Engineer: The target is a bacterial galectin: MNITEFLSHLESHSEKTLLLVLPDGGFIPAHFHITEVGHVKKNFIDCGGTRRSTESCLLQTWTADDTDHRLVAGKLSMIFGKAGDVLPHHDLPVEIEFEDFSVSQFPVTEAQVKGDVLVFQLGLKHTDCLAKELCLPGVCGPAPKVNLLGCAPGSGCC

The starting minibinder is: GIEEELRRALLELPERGEEFFRYDAYMILAMRLPSLRAHAIFSEVRAAFREAYRRAGEGSVSDEELQRLAIEVFARHGIYVELQ

Here is the predicted structure of the unmutated complex.
Amino acid sequence: MNITEFLSHLESHSEKTLLLVLPDGGFIPAHFHITEVGHVKKNFIDCGGTRRSTESCLLQTWTADDTDHRLVAGKLSMIFGKAGDVLPHHDLPVEIEFEDFSVSQFPVTEAQVKGDVLVFQLGLKHTDCLAKELCLPGVCGPAPKVNLLGCAPGSGCC
Amino acid sequence: GIEEELRRALLELPERGEEFFRYDAYMILAMRLPSLRAHAIFSEVRAAFREAYRRAGEGSVSDEELQRLAIEVFARHGIYVELQ
């Protein structure tokens, strides 16, 4: 779900309480705050030597001892208004950052309205080898000599 | 109140399934209770359901058993729900 779609849901349901469903069917605690609206850009070289980049809009969730707090969709929409110059465009995928045992990032996949609640379903990010068609002996290069580590079929690497 | 809402969600469990019940149960708890208490109750319900499935192995867990487990969790938190 990109920023345009995400904002459309927030604006259409501005009075509703936000809930976030984790991929395992749990919830981010309902008293969460959105503490950051950020642009994340990852520039990298894949194991085939191709320069690539990925980008997202990352929303950091945070929970404190204010357990009666509830975030209303219209309030998050206003927070996006303050972050407009941080985001280069609205085609960026929206991701949620959540800390339980560790800090994780989850794409927003769906929205559902139930009564006074707007619910966003979170999905999983998967690792992958972007140069699978180039993962042959010698493609990863001789220096460093990291050729084909994890590039075996089914390994998830070049 | 919260007891009546949870009762309705439990009564719908056989028709709509466990996933729908968990979804509705958390929404009811989160809108009525302090978030940490709602989260604790919901987490205990999920744990009770996972344990029931683990004990059943390849068998099944009846809707009545799932209802009973959720009611027991609610009761431990002072929420008393009766299915008629």

Analyst: All structures and binding effects here are model predictions, so experiments might show something different.

Engineer: The first round makes binder mutations Y23T+L33V, in helix 2 and a loop. The starting design has no reliable pose, so its contacts are unknown. True or false: this would cost the binder some binding.

Analyst: True, predicted binding is lost. Both side chains shrink, but the variant also lacks a dependable pose to explain why. The start remains the working design.

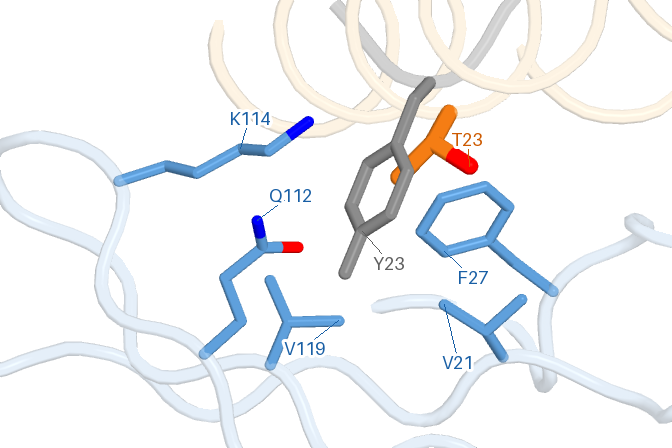
Y23T is shown near target F27, Q112 and K114, with the old side chain gray, the new one orange and target residues blue. Dashes in these pictures mark polar contacts in a single prediction; the description keeps to bonds found in a majority of the models.

Engineer: Evaluate the effect on affinity of Y26E+L36F+F42W, spanning helices 2 and 3.

Analyst: Predicted affinity decreases. An acid and two larger aromatics arrive together, and with the pose unresolved, none can be singled out.

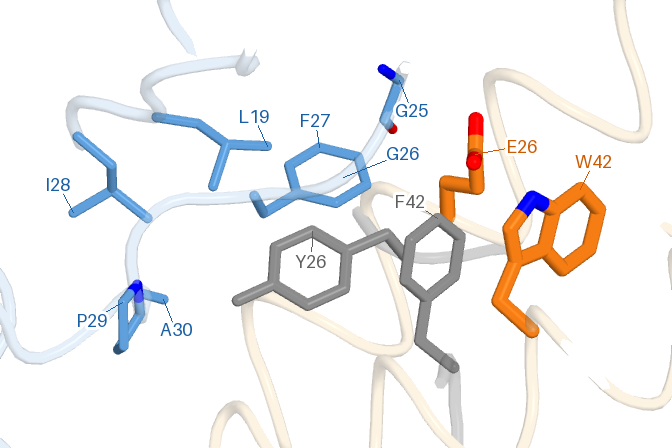
Y26E and F42W are shown with target L19, G25, F27 and A30.

Engineer: Is the S35I+H39I variant, altered in helix 3, going to bind worse?

Analyst: Yes, it is predicted to bind worse. Two polar side chains become branched and hydrophobic, but where they meet the target is uncertain.

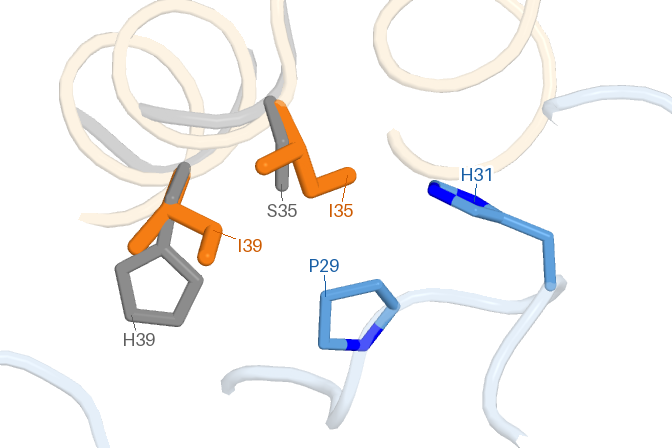
S35I and H39I appear with target P29 and H31.

Engineer: Characterise the binding outcome of Y26F+S35P+L36K.

Analyst: Modelled binding is impaired. Helix 2 loses a hydroxyl while helix 3 gains a proline and a positive charge, with no trustworthy contacts to show which matters.

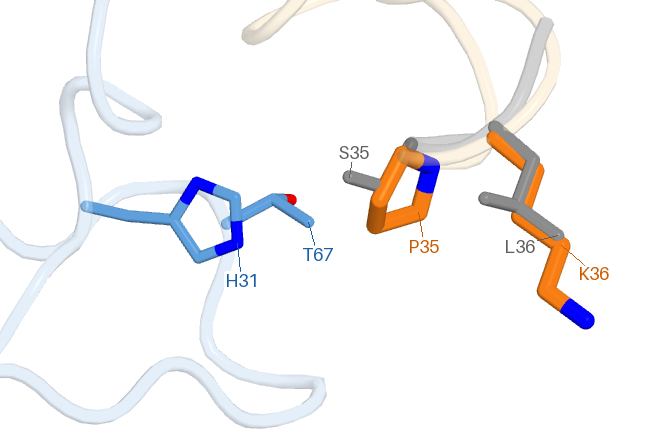
S35P and L36K are drawn with target H31 and T67.

Engineer: True or false: S35E alone would cost some binding.

Analyst: True, computed binding falls. Glutamate seems to suit this position less than the small, neutral serine, though the unsettled pose leaves the reason open.

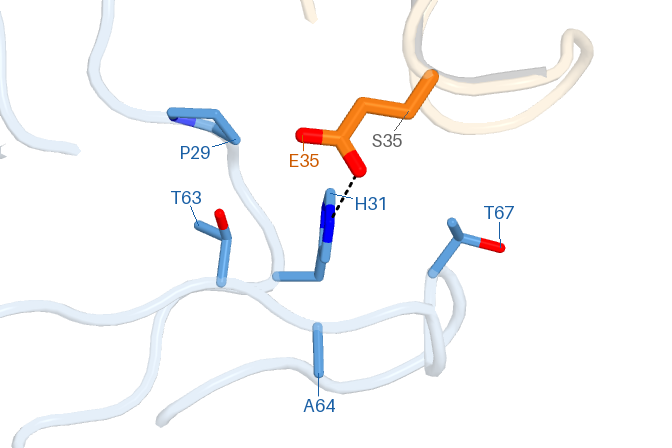
S35E is shown with target P29, H31 and T67.

Engineer: Evaluate how S35P+F42Y, both in helix 3, affects affinity.

Analyst: Expected affinity decreases. Proline restricts the backbone and tyrosine adds a hydroxyl, but their effects cannot be separated, and the binder's placement stays unclear.

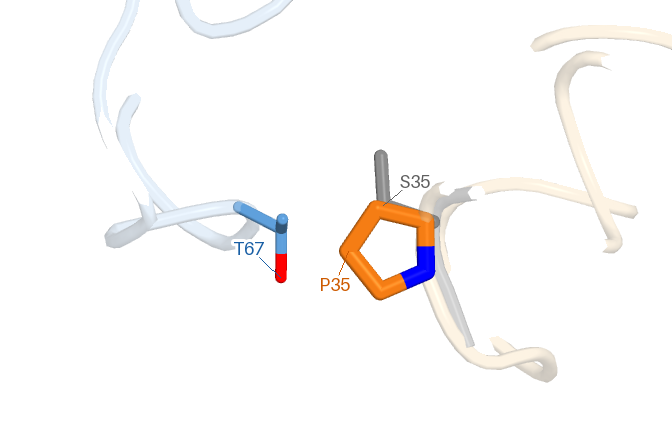
S35P appears with target T67.

Engineer: Is Y26V+M27Y, in helix 2, going to bind worse?

Analyst: Yes, worse in the prediction. The aromatic ring effectively moves one position along, without producing an interface definite enough to interpret.

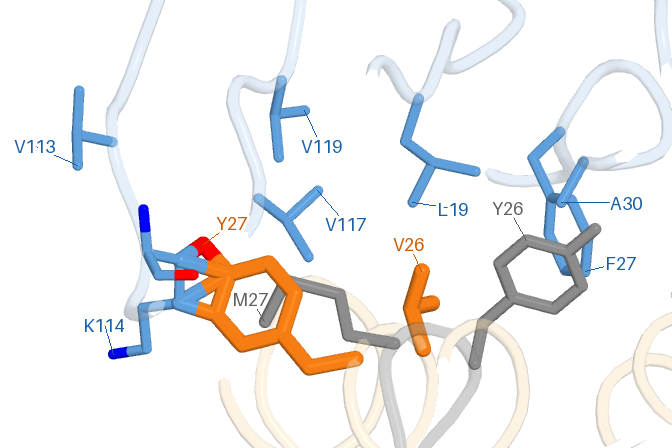
Y26V and M27Y are drawn with target L19, F27, K114 and V117.

Engineer: Characterise the outcome of F20W+A30M+S35W, across helices 2 and 3.

Analyst: Predicted binding is impaired. All three side chains grow, so crowding is conceivable, but there is no firm pose to check that against.

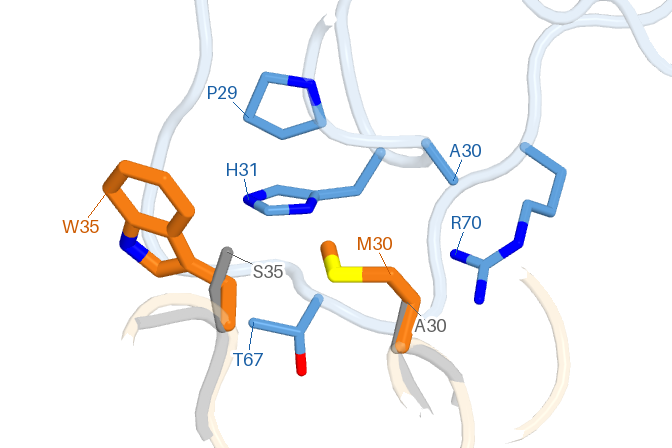
A30M and S35W are shown with target H31, T67 and R70.

Engineer: True or false: Y23E+M31S+S35N, on the same helices, would weaken binding.

Analyst: True, modelled binding weakens. Helix 2 gives up hydrophobic surface, though the contacts remain too uncertain to assign a cause. The working design is still the start.

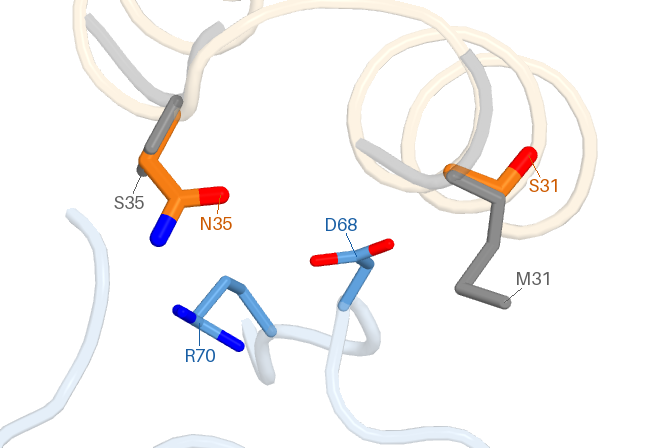
M31S and S35N appear with target D68 and R70.

Engineer: Evaluate the effect of Y23I on affinity. The tyrosine's partners are likewise unknown.

Analyst: Predicted affinity increases greatly. The binder now adopts a well-defined pose, with its I23 resting against target K114. A compact hydrophobic side chain probably fits along the lysine's carbon chain better than a bulky tyrosine does. Y23I enters the working design.

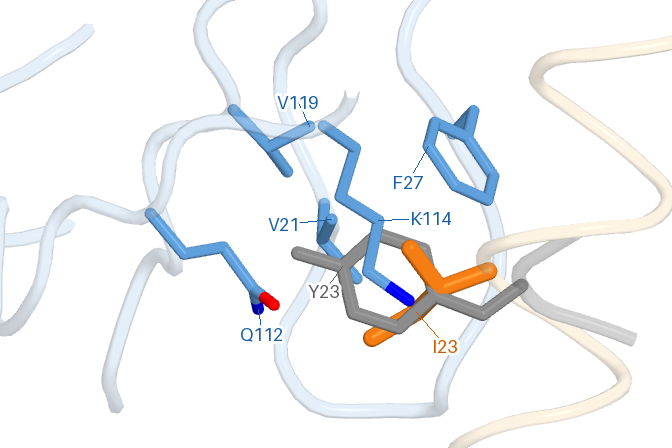
Y23I is drawn with target Q112, K114 and V119.

Engineer: Next is Y26M+H39L+R46H. Binder Y26 lies against target L19, F27 and A30, hydrogen-bonding to that alanine's backbone, and binder H39 touches target P29. Binder R46, in helix 3, contacts target G25 and G26 and makes a salt bridge and a backbone hydrogen bond with target D24. Will the variant bind worse?

Analyst: Yes, it is predicted to bind far worse, and no reliable pose survives. Methionine lacks tyrosine's ring and hydroxyl, and histidine lacks arginine's reach and dependable charge. Either loss could matter, as could H39L.

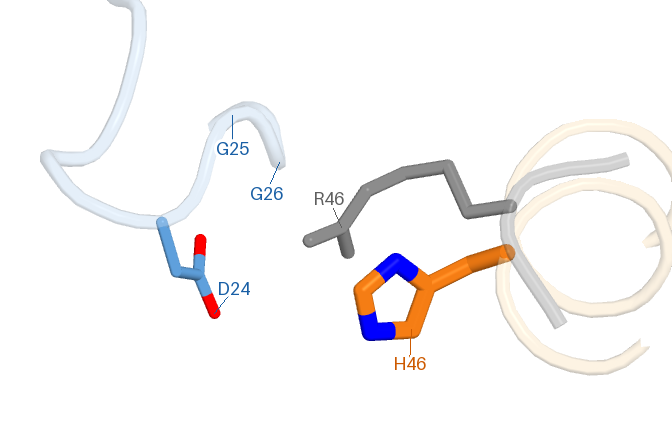
R46H is shown with target D24, G25 and G26.

Engineer: In I23V+D24P+F42S, the outgoing I23 and D24 meet target K114, through packing and a salt bridge respectively, while binder F42 leans on target F27. Characterise the outcome.

Analyst: Computed binding is severely impaired, and the pose becomes uncertain. Proline removes the charge and may distort helix 2, while valine and serine offer less packing surface. Their shares of the loss are unknown, and the working design keeps only Y23I.

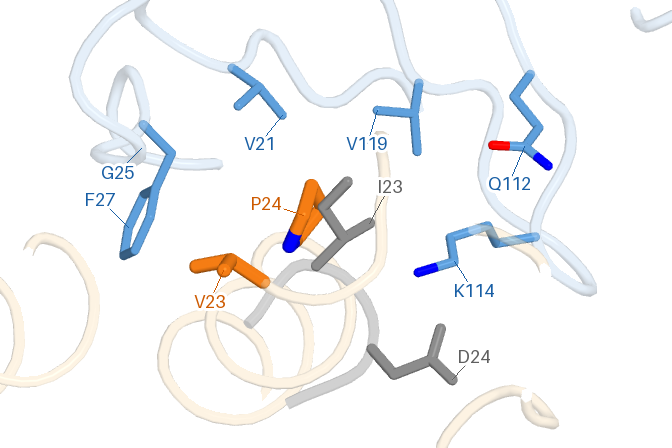
I23V and D24P appear with target F27, Q112 and K114.

Engineer: Now F20Q+M27A. Binder F20 only grazes target K114, and binder M27 contacts target L19, K114 and V117. True or false: this would cost some binding.

Analyst: False; it gains predicted binding. Binder Q20 hydrogen-bonds to target K114, and binder A27 still touches target V117. Binder D24 and A30 gain packing against target K114 and L19, respectively. The amide may suit the lysine's charged tip, and alanine may let the helix settle closer, but neither is tested alone. Both join the working design.

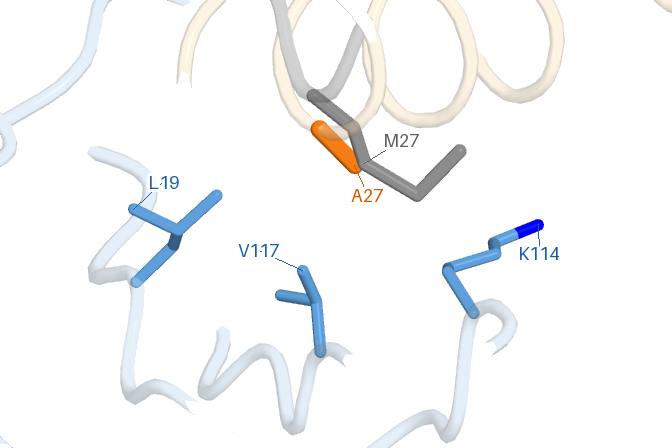
M27A is drawn with target L19, K114 and V117.

Engineer: Consider A30W+P34W+H39I. Binder A30 sits against target L19, and its backbone hydrogen-bonds to target R70. Binder P34, in the loop, brushes that arginine, while binder H39 lightly touches target F27 and P29. Evaluate the effect on affinity.

Analyst: Modelled affinity decreases sharply, and the binder can no longer be placed reliably. Tryptophan may be too large for the alanine's space, although the other mutations could contribute. None is kept.

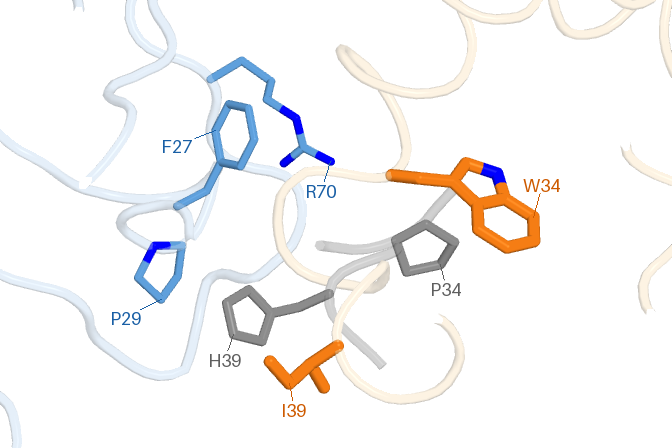
P34W and H39I are shown with target F27, P29 and R70.

Engineer: Next is R16D+F42Y+A75E. Binder R16, in helix 1, sits near the similarly charged target K114. Binder F42 contacts target F27, and binder A75, in helix 4, has no consistent target partner. Is this going to bind worse?

Analyst: No, it is predicted to bind far better. Binder Y42 keeps the contact with target F27 and adds a hydrogen bond to the backbone of target G25. Binder D16 and E75 make no lasting target contact. Binder I23 gains target Q112, while binder S35 loses a backbone hydrogen bond with target T67.

Relief of charge repulsion and the new hydrogen bond are plausible reasons, but neither is isolated, and F42Y also appeared in a losing variant with S35P. All three mutations enter the working design.

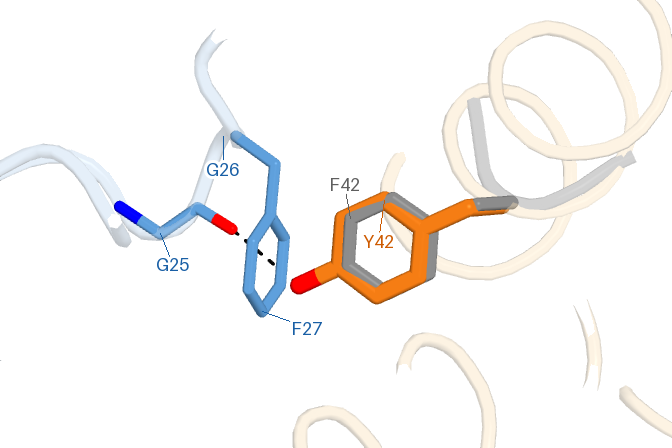
F42Y appears with target G25, G26 and F27.

Engineer: Q20E replaces the glutamine that hydrogen-bonds to target K114. Characterise its binding outcome.

Analyst: Predicted binding is greatly impaired. Binder E20 forms a salt bridge with target K114, and binder L36 gains contact with target H31, so the contacts do not explain the loss. Perhaps another acid is costly to strip of water and crowds the charge of binder D24, which already pairs with that lysine. Glutamine stays.

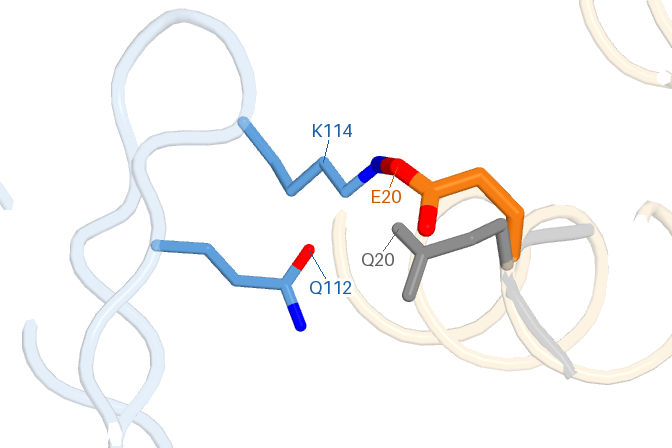
Q20E is drawn with target Q112 and K114.

Engineer: Which design ranks best overall?

Analyst: The one carrying R16D+F20Q+Y23I+M27A+F42Y+A75E, which ranks far above the start and has a confidently predicted interface: GIEEELRRALLELPEDGEEQFRIDAYAILAMRLPSLRAHAIYSEVRAAFREAYRRAGEGSVSDEELQRLAIEVFERHGIYVELQ

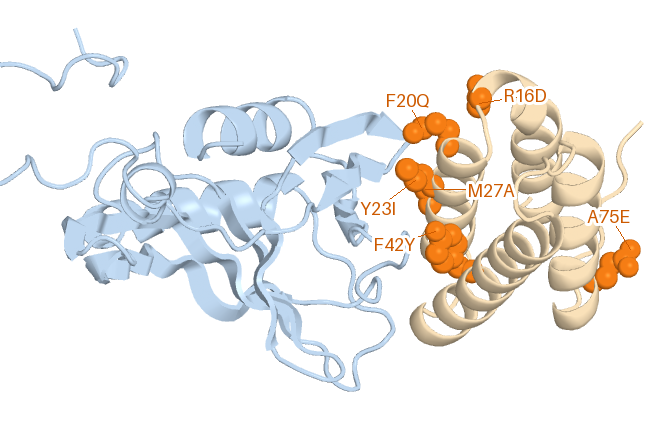
The final complex shows the target in pale blue and the binder in pale orange, with side chains that differ from the start as orange spheres.

Engineer: What does this target want from a binder?

Analyst: The predictions favor a helix 2 that lays modest hydrophobic side chains on the target's strands. Binder I23 meets target Q112, K114 and V119, and has the clearest single-mutation support. Binder A27, A30 and M31 together cover target T17, L19 and V117. Target K114 is best served by a neutral amide at binder position 20 and an acid at 24.

Against the target's loops, they favor aromatics and hydrogen-bonding groups. Binder Y26 and Y42 both contact target F27 while bonding to the target's backbone, and the long, positive binder R46 pairs with target D24. The small, polar binder S35 bonds to target H31, binder L36 rests on target T67, and the backbone of binder A30 and L33 engages target R70.

The predictions disfavor tyrosine at binder position 23 and glutamate at 20 or 35. More tentatively, because those mutations came in groups, they argue against positive charge at 16, proline at 24, bulk at 27 or 30, and giving up the aromatic rings at 26 and 42 or the arginine at 46.